Interviewer: The target is ATP synthase subunit delta from Legionellales, in a sequence that may be only one domain of it.

Target: MSQYLTMARPYAKALMGQAEQAQTTREWLLVLSTLKQAVQVQAMRSILDSPHYQDHQRESILLDVVAALPDLSDSFLKTVKDFVKVLSCNQRLAILPEIFQLYQSQLEKREGVVTAQVRSARALVDKEVASVKQYLNSTLSAQAQLELSVDASLIGGIVIQVGSWVLDGSVSNRLARLSESLRG

Starting binder: MPSREEIEEIARKYRKRGKERARKLLEREPDEVPPEEVKETVEELERLAREHPEYEDEELRRMARVVEVVYSQPPDPEVAEELRKGLKKIIEED

Predicted complex (target, then binder):
């Protein structure tokens, strides 16, 4: 893992949390993508790397670009300005591409979450729960969140439902065998 | 000695000139604009922004920054689209 990715991780994590609370996750994605592209411009890279520029000059250049984006509220832009200032004061504007990369990855994972209704005749033990989750994650190319329930009227096995998709029958036996074969 | 009204008319002329220059770039896709033309456009917008006698023109400065981001390297398509929308809006506000 690059040194820049390591430094960027706490910023990306904090930003995702703030963006979810404010319901601005998509706006932040656009802003971070714009900032990533701006710091990669050769002329701007020269300014960011030069000891002859003050923090507020570097900040102003980046914020001019963000301010040109359409349809962003003033309160959101204030939050962006505060974020850029924190990075600038810590001399970390250069890691904006890595912050974007990690933020994008986190957002994609959260948007890839699906809820699966898992009904079983008896309560599943932790190993069985993990096997179902691994199977669903692989099959659906998404992060499965399991809502487990016990339905004593089931003769055996598991019924899994994701939206209109239903898997019925002996899924637990197949999942156990598949899970063991994939460990190799 | 120029009057206040004459200074403001000259400043509006500089802004109009900068907008006309930027509009020419908007007529083309970002990868169709030669790097030399991008550099010349940025330099002209920055020069025009500083021609105001009392302050740097914020609109012309912002336009120069947007042109650099969109046209000076292969852009992320979504970033380029949104920044081009913003640039077009700035140009049309007169």
């Amino acid at each position: 893992m690059s040194q820049y990715l390591t430094m960027a991780r706490p910023y990306a994590k904090a930003l995702m949390g703030q963006a979810e609370q404010a319901q601005t996750t998509r706006e932040w994605l656009l802003v971070l993508s714009t900032l990533k592209q701006a710091v990669q411009v050769q002329a701007m890279r020269s300014i960011l790397d030069s000891p002859h520029y003050q923090d507020h000059q570097r900040e102003s250049i980046l914020l001019d670009v963000v301010a040109a984006l359409p349809d962003l509220s003033d309160s959101f832009l204030k939050t962006v300005k505060d974020f850029v200032k924190v990075l600038s004061c810590n001399q970390r504007l250069a890691i904006l591409p890595e912050i974007f990369q990690l933020y994008q990855s986190q957002l994609e994972k959260r948007e890839g979450v699906v809820t699966a209704q898992v009904r079983s005749a008896r309560a599943l033990v932790d190993k069985e729960v993990a096997s179902v989750k691994q199977y669903l994650n692989s099959t659906l190319s998404a992060q499965a969140q399991l809502e487990l329930s016990v339905d004593a009227s089931l003769i055996g096995g598991i019924v899994i439902q994701v939206g209109s998709w239903v898997l019925d029958g002996s899924v637990s036996n197949r999942l156990a065998r598949l899970s063991e074969s994939l460990r190799g | 000695m120029p009057s206040r009204e004459e200074i403001e008319e000259i400043a509006r002329k500089y802004r109009k000139r900068g907008k006309e220059r930027a509009r020419k770039l908007l007529e083309r896709e970002p990868d169709e604009v030669p790097p030399e033309e991008v550099k010349e456009t940025v330099e002209e917008l920055e020069r025009l922004a500083r021609e105001h006698p009392e302050y740097e023109d914020e609109e012309l400065r912002r336009m120069a920054r947007v042109v650099e981001v969109v046209y000076s390297q292969p852009p992320d398509p979504e970033v380029a689209e949104e920044l081009r929308k913003g640039l077009k809006k700035i140009i049309e506000e007169d």

Every structure and every effect on binding discussed here is computed; plausible as they may be, none has been measured. The first variant carries three mutations: R to L at position 62, V to P at position 69 and P to L at position 74. How does it fare?

Designer: It is predicted to be strongly harmful, so the working design stays as it was. In that design, R62 and V69 sit on the binder's third helix. R62 lies against the target's A68, while V69 nestles among the target's Q37, A38 and V65 and also hydrogen-bonds to Q37 through its backbone. P74, in the loop that follows, only grazes Q37. With the mutations in place, the model finds no reliable placement for the binder, so no new contacts can be read. Proline fits poorly inside a helix, which may contribute, but the three changes can't be separated.

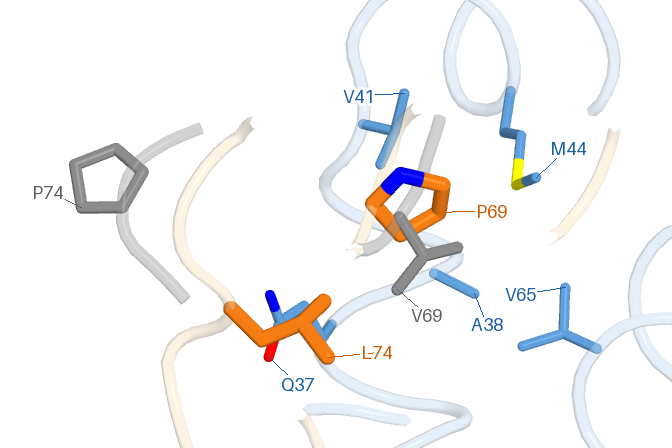
V to P at position 69 and P to L at position 74, laid onto the earlier design's pose, with old side chains in gray, new ones in orange and the target's Q37, A38, V41, M44 and V65 in blue. Here and below, any dashes link polar atoms that lie close in one sampled model; the text goes by what most predictions agree on, which may be fewer bonds.

Interviewer: Next come R to Q at position 65, P to R at position 74 and E to D at position 78, all together.

Designer: The calculation strongly disfavors this one, and the working design is kept. R65, on helix 3, rests against the target's M44. P74 has only marginal contact with Q37, and E78, on helix 4, has no steady partner on the target. The variant has no trustworthy docked position. Losing the positive charge at 65 is one possible reason, since the target's acidic D64 is nearby, but the grouping leaves that open.

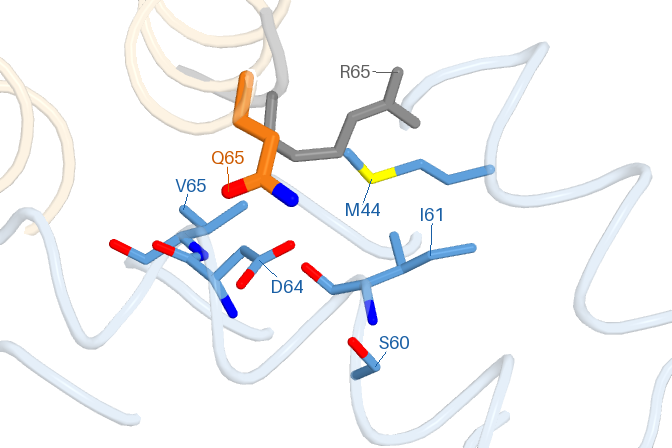
R to Q at position 65, laid onto the earlier design's pose, near the target's M44, S60, I61, D64 and V65.

Interviewer: Now a single mutation on helix 4: L to S at position 83.

Designer: Predicted affinity decreases sharply, and the mutation is dropped. L83 fills a greasy spot on the target formed by T34, V65 and L69. Serine is much smaller and polar, so it probably leaves that spot underfilled. The model no longer places the binder with any confidence, and here a single residue is responsible.

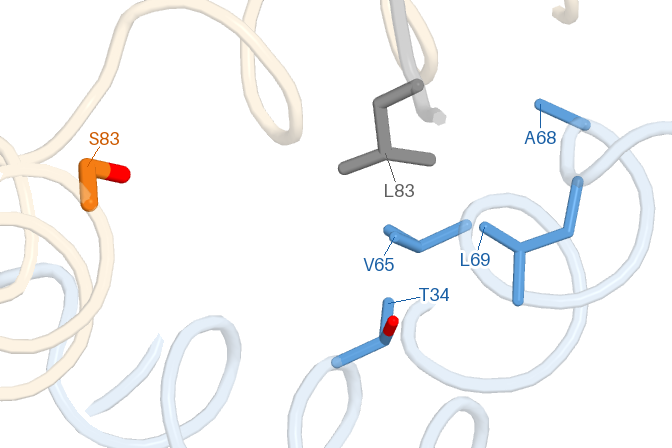
L to S at position 83, laid onto the earlier design's pose, near the target's T34, V65, A68 and L69.

Interviewer: What about G to P at position 86, also alone?

Designer: It is predicted to weaken binding severely, so glycine stays. G86 is on helix 4 and merely brushes the target's A68 and P70, so little direct contact is at stake. The likelier problem is within the binder: proline is a poor fit in the middle of a helix. Again, no dependable pose emerges.

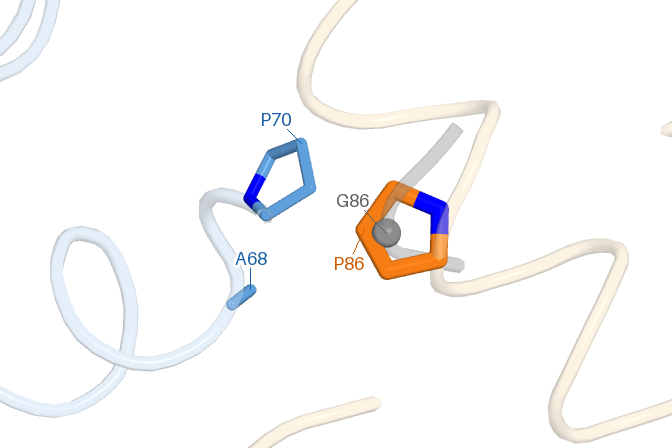
G to P at position 86, near the target's A68 and P70.

Interviewer: Back to position 83, this time L to Y.

Designer: This is strongly disfavored by the calculation, and the working design keeps its leucine. The same contacts with the target's T34, V65 and L69 are at stake. Tyrosine is bulkier than leucine and carries a polar hydroxyl, so it may be too large for the space. The docked position is lost here too.

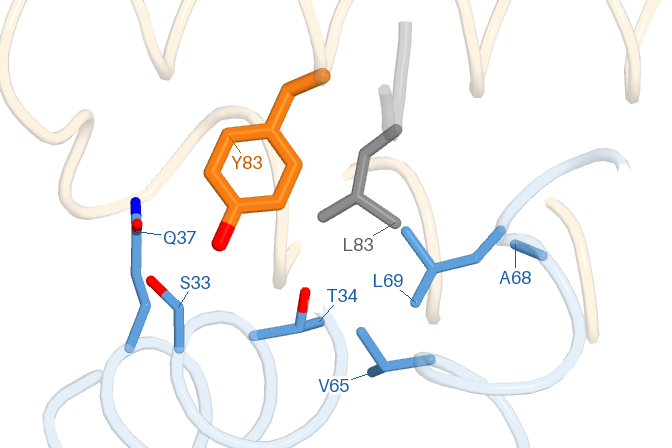
L to Y at position 83, laid onto the earlier design's pose, near the target's S33, T34, Q37, V65, A68 and L69.

Interviewer: Then two neighbors on helix 3 change together: R to H at position 61 and R to E at position 62.

Designer: The pair is predicted to be very harmful and goes no further. R61 forms a salt bridge with the target's D64, and R62 lies on the target's A68. The variant swaps two positive side chains for a histidine and a negative glutamate, which probably suits a surface containing D64 badly. The prediction gives no credible pose, and it can't say which mutation matters more.

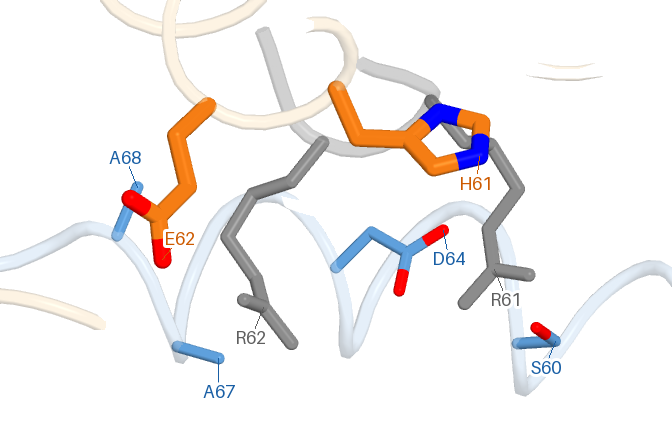
R to H at position 61 and R to E at position 62, laid onto the earlier design's pose, near the target's S60, D64, A67 and A68.

Interviewer: Two glutamines on helix 4: E to Q at position 82 and L to Q at position 83.

Designer: Together they are predicted to be harmless, with affinity about unchanged. That is no gain, so the working design stands. Q82 still covers the target's L30, as E82 did. Q83 gives up the leucine's contacts with T34, V65 and L69 but hydrogen-bonds to the target's T34 and Q37. Glutamine is close to leucine in size, which may be why it is tolerated where serine and tyrosine are not.

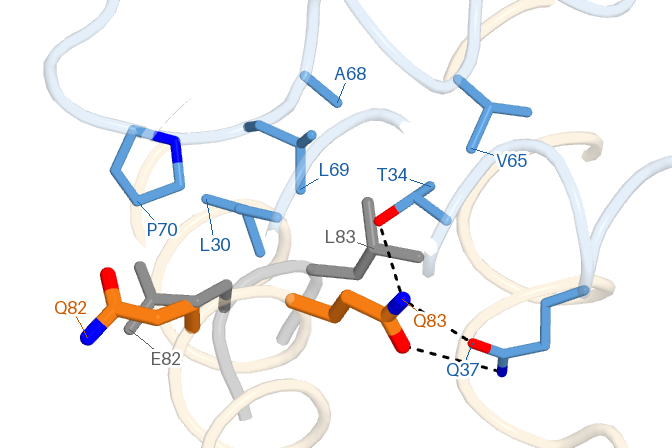
E to Q at position 82 and L to Q at position 83, near the target's L30, T34, Q37, V65, A68, L69 and P70.

Interviewer: Another set of three: R to Q at position 65, D to H at position 76 and G to P at position 86.

Designer: Binding is predicted to weaken greatly, and none of the three is kept. R65 loses its place against the target's M44, and D76, in the loop, had a backbone hydrogen bond to Q37. No believable pose remains. The proline at 86 was already damaging by itself, so this result says little about the other two.

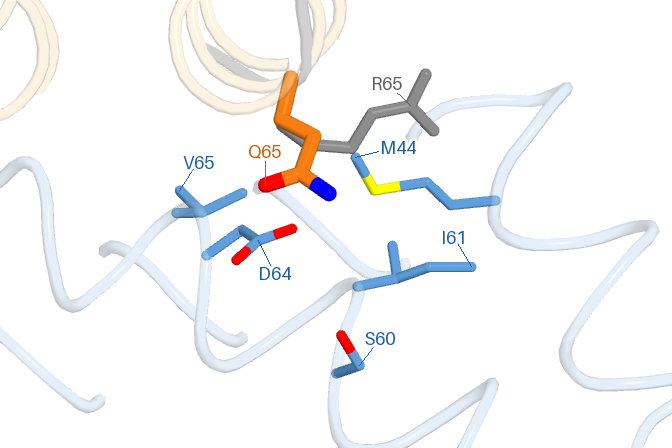
R to Q at position 65, laid onto the earlier design's pose, near the target's M44, S60, I61, D64 and V65.

Interviewer: Position 82 again, now E to D on its own.

Designer: It is predicted to be harmful, though the binder keeps its place on the target; glutamate stays. D82 still touches the target's L30. The negative charge is unchanged, so the shorter side chain is the likeliest cause. Elsewhere, the binder's V69 loses its backbone hydrogen bond to Q37.

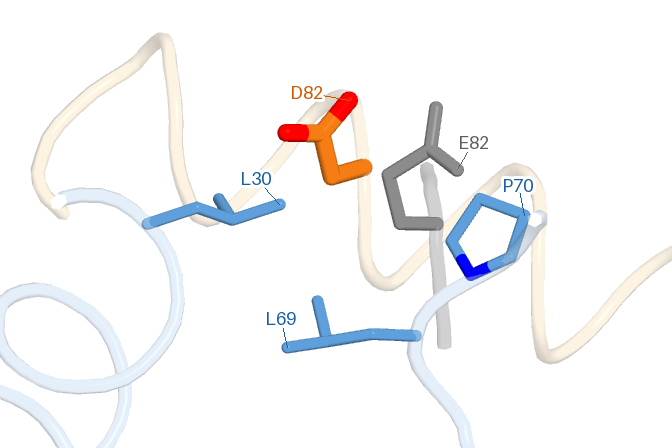
E to D at position 82, near the target's L30, L69 and P70.

Interviewer: Three at once: R to K at position 62, R to Y at position 65 and S to I at position 72.

Designer: The calculation disfavors the set, and the working design is unchanged. K62 moves from the target's A68 to D64, and Y65 trades M44 for I61. In the loop, I72 gains contact with Q37, Q40 and V41, where S72 had barely reached V41. The binder's L83 shifts from T34 toward A68. On paper that is more contact, not less, so the contacts don't explain the drop.

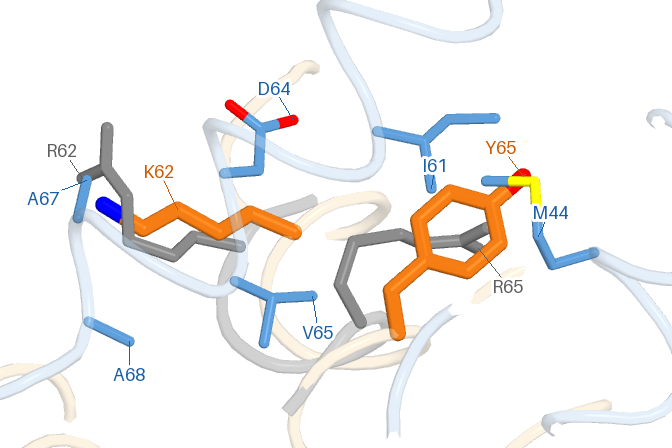
R to K at position 62 and R to Y at position 65, near the target's M44, I61, D64, V65, A67 and A68.

Interviewer: And R to H at position 62 with E to K at position 78?

Designer: This pair is predicted to be severely harmful and is discarded. R62 rests on the target's A68, while E78 has no steady contact to lose. Histidine is smaller than arginine and usually less positively charged, which may matter close to D64. The model can't position this variant reliably, and the effect of K78 is not isolated.

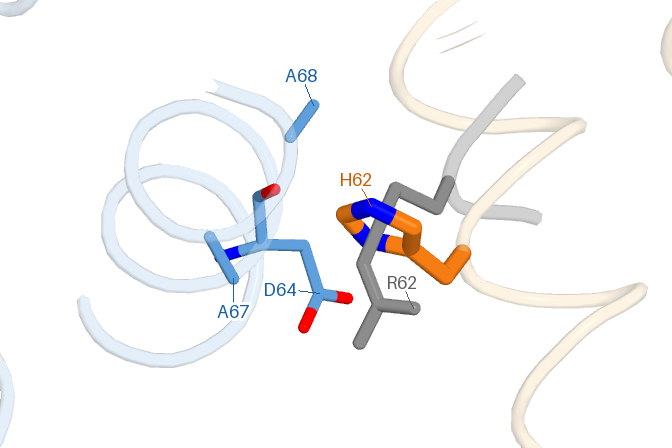
R to H at position 62, near the target's D64, A67 and A68.

Interviewer: Now a residue on helix 1: R to K at position 21.

Designer: This one is predicted to be helpful, and K21 joins the working design. The reason is not visible at the interface. Neither R21 nor K21 has a steady contact with the target, and the charge is the same. The backbone hydrogen bond from the binder's V69 to Q37 even disappears, so that bond does not seem decisive.

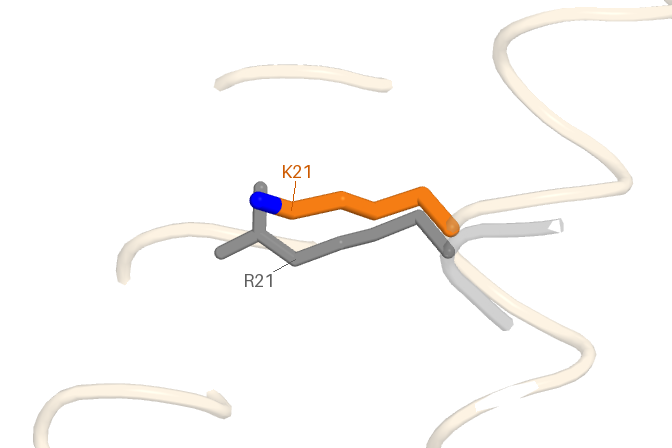
R to K at position 21, with no target residue close enough to be drawn.

Interviewer: With K21 in place, three more: P to K at position 2, E to K at position 58 and E to A at position 68.

Designer: Predicted affinity increases, and all three are carried forward. K2 has no steady contact with the target, and neither did P2. On helix 3, E58 had placed a negative charge near the target's D64; K58 removes that clash, which may be part of the benefit. A68 keeps only a light touch on V41, where E68 had lain against V41 and A43. The binder's R65 now forms a salt bridge with D64, hydrogen-bonds to S60 and contacts I61, while R62 lets go of the target's A67 and A68. The three contributions can't be told apart.

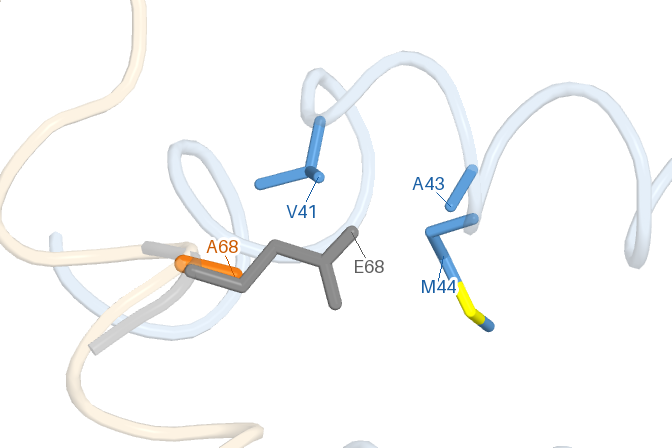
E to A at position 68, near the target's V41, A43 and M44.

Interviewer: Next, R to K at position 61 and S to T at position 72.

Designer: The pair is predicted to weaken binding, so R61 and S72 remain. K61 has no steady contact, and the salt bridge R61 made with the target's D64 is gone. T72 leans on Q37 instead of hydrogen-bonding to it. D76 gains hydrogen bonds to S33 and Q37, which evidently don't compensate in the prediction. The lost salt bridge is a reasonable suspect, but not a proven one.

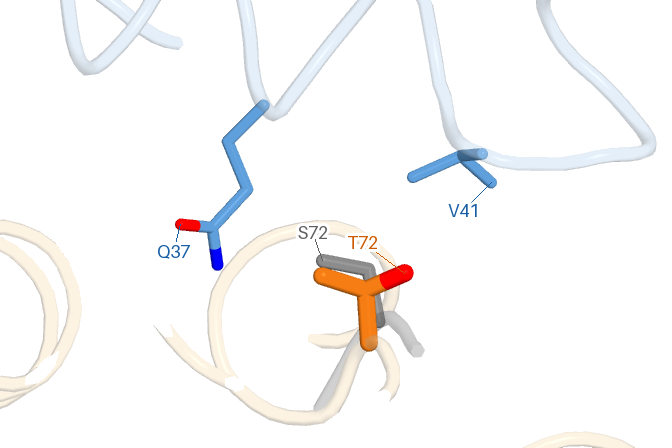
S to T at position 72, near the target's Q37 and V41.

Interviewer: What does V to W at position 66 do by itself?

Designer: It is strongly disfavored by the calculation, and valine stays. V66, on helix 3, just skims the target's D64, V65 and A68. Tryptophan is far larger, and there is probably no room for it so close to the target. No convincing pose survives.

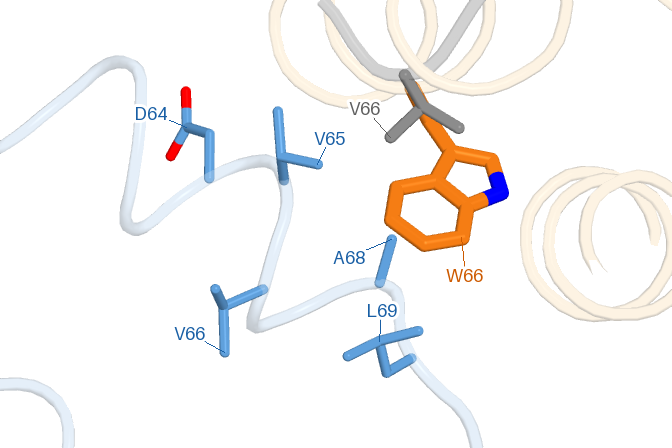
V to W at position 66, laid onto the earlier design's pose, near the target's D64, V65, V66, A68 and L69.

Interviewer: And A to I at position 68 with P to F at position 75?

Designer: The two are predicted to strengthen binding, and both enter the working design. I68 reaches the target's A43 and M44, where A68 had only grazed V41; a larger greasy side chain plausibly suits those nonpolar neighbors. F75, in the loop, touches Q37 as lightly as P75 did. The binder's R62 returns to the target's A68, and Q73 pairs with Q42, backbone to backbone, while S72 loses its hydrogen bond to Q37. Position 68 has the clearer change in contacts, but the mutations were not tested apart.

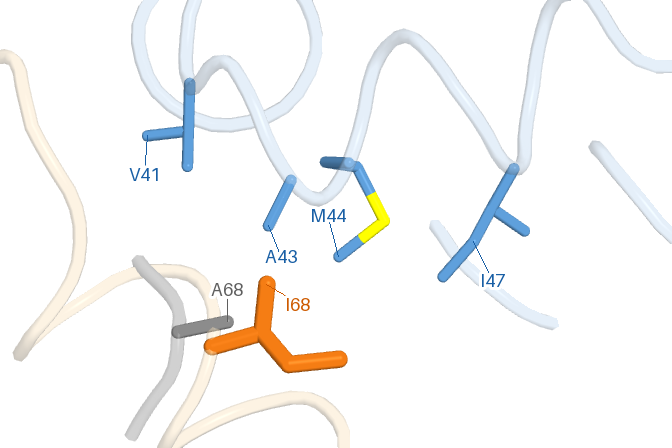
A to I at position 68, near the target's V41, A43, M44 and I47.

Interviewer: Which design is the overall best, then?

Designer: The one carrying K2, K21, K58, I68 and F75. Its predicted binding is far better than the starting design's, and its modelled interface is confident.

Final binder: MKSREEIEEIARKYRKRGKEKARKLLEREPDEVPPEEVKETVEELERLAREHPEYEDKELRRMARVVIVVYSQPFDPEVAEELRKGLKKIIEED

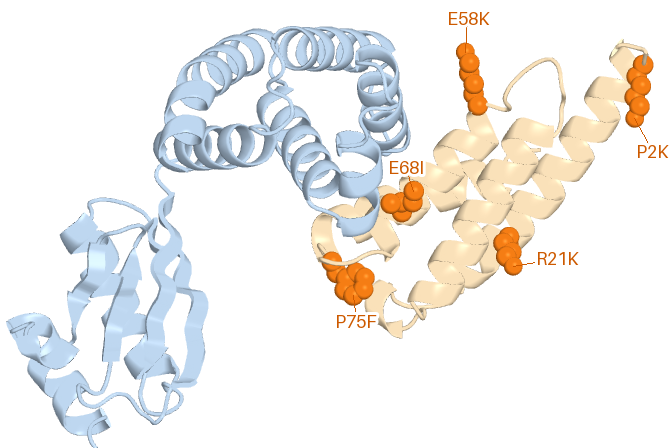
The whole final complex, with the target in pale blue, the binder in pale orange and the side chains that differ from the start as orange spheres.

Interviewer: What does this target want from a binder?

Designer: On helix 3, the predictions favor positive charge facing the target's D64. Arginines at 61, 62 and 65 all form salt bridges with it in the final model, and no variant that replaced any of them improved on the working design, though each did so in company. Lysine at 58 looks better than glutamate, with the same caveat. Position 68 appears to want a greasy side chain such as isoleucine against A43 and M44, while 66 should stay small enough to avoid crowding.

On helix 4, position 83 favors a side chain of leucine's size over T34, V65 and L69. Glutamine passes alongside Q82, but serine is too small and tyrosine probably too big. Position 82 seems to need the length of glutamate or glutamine over L30. V79 against S33, T34 and Q37, K85 on P70 and K89 paired with D71 also carry the interface, but were never varied. In the loop, D76 pairs with K36 in the final model and is worth keeping.

What to avoid is proline at 86, and probably at 69, along with negative charge near D64. The gain from K21 remains unexplained, a reminder that contacts don't account for everything the calculation favors.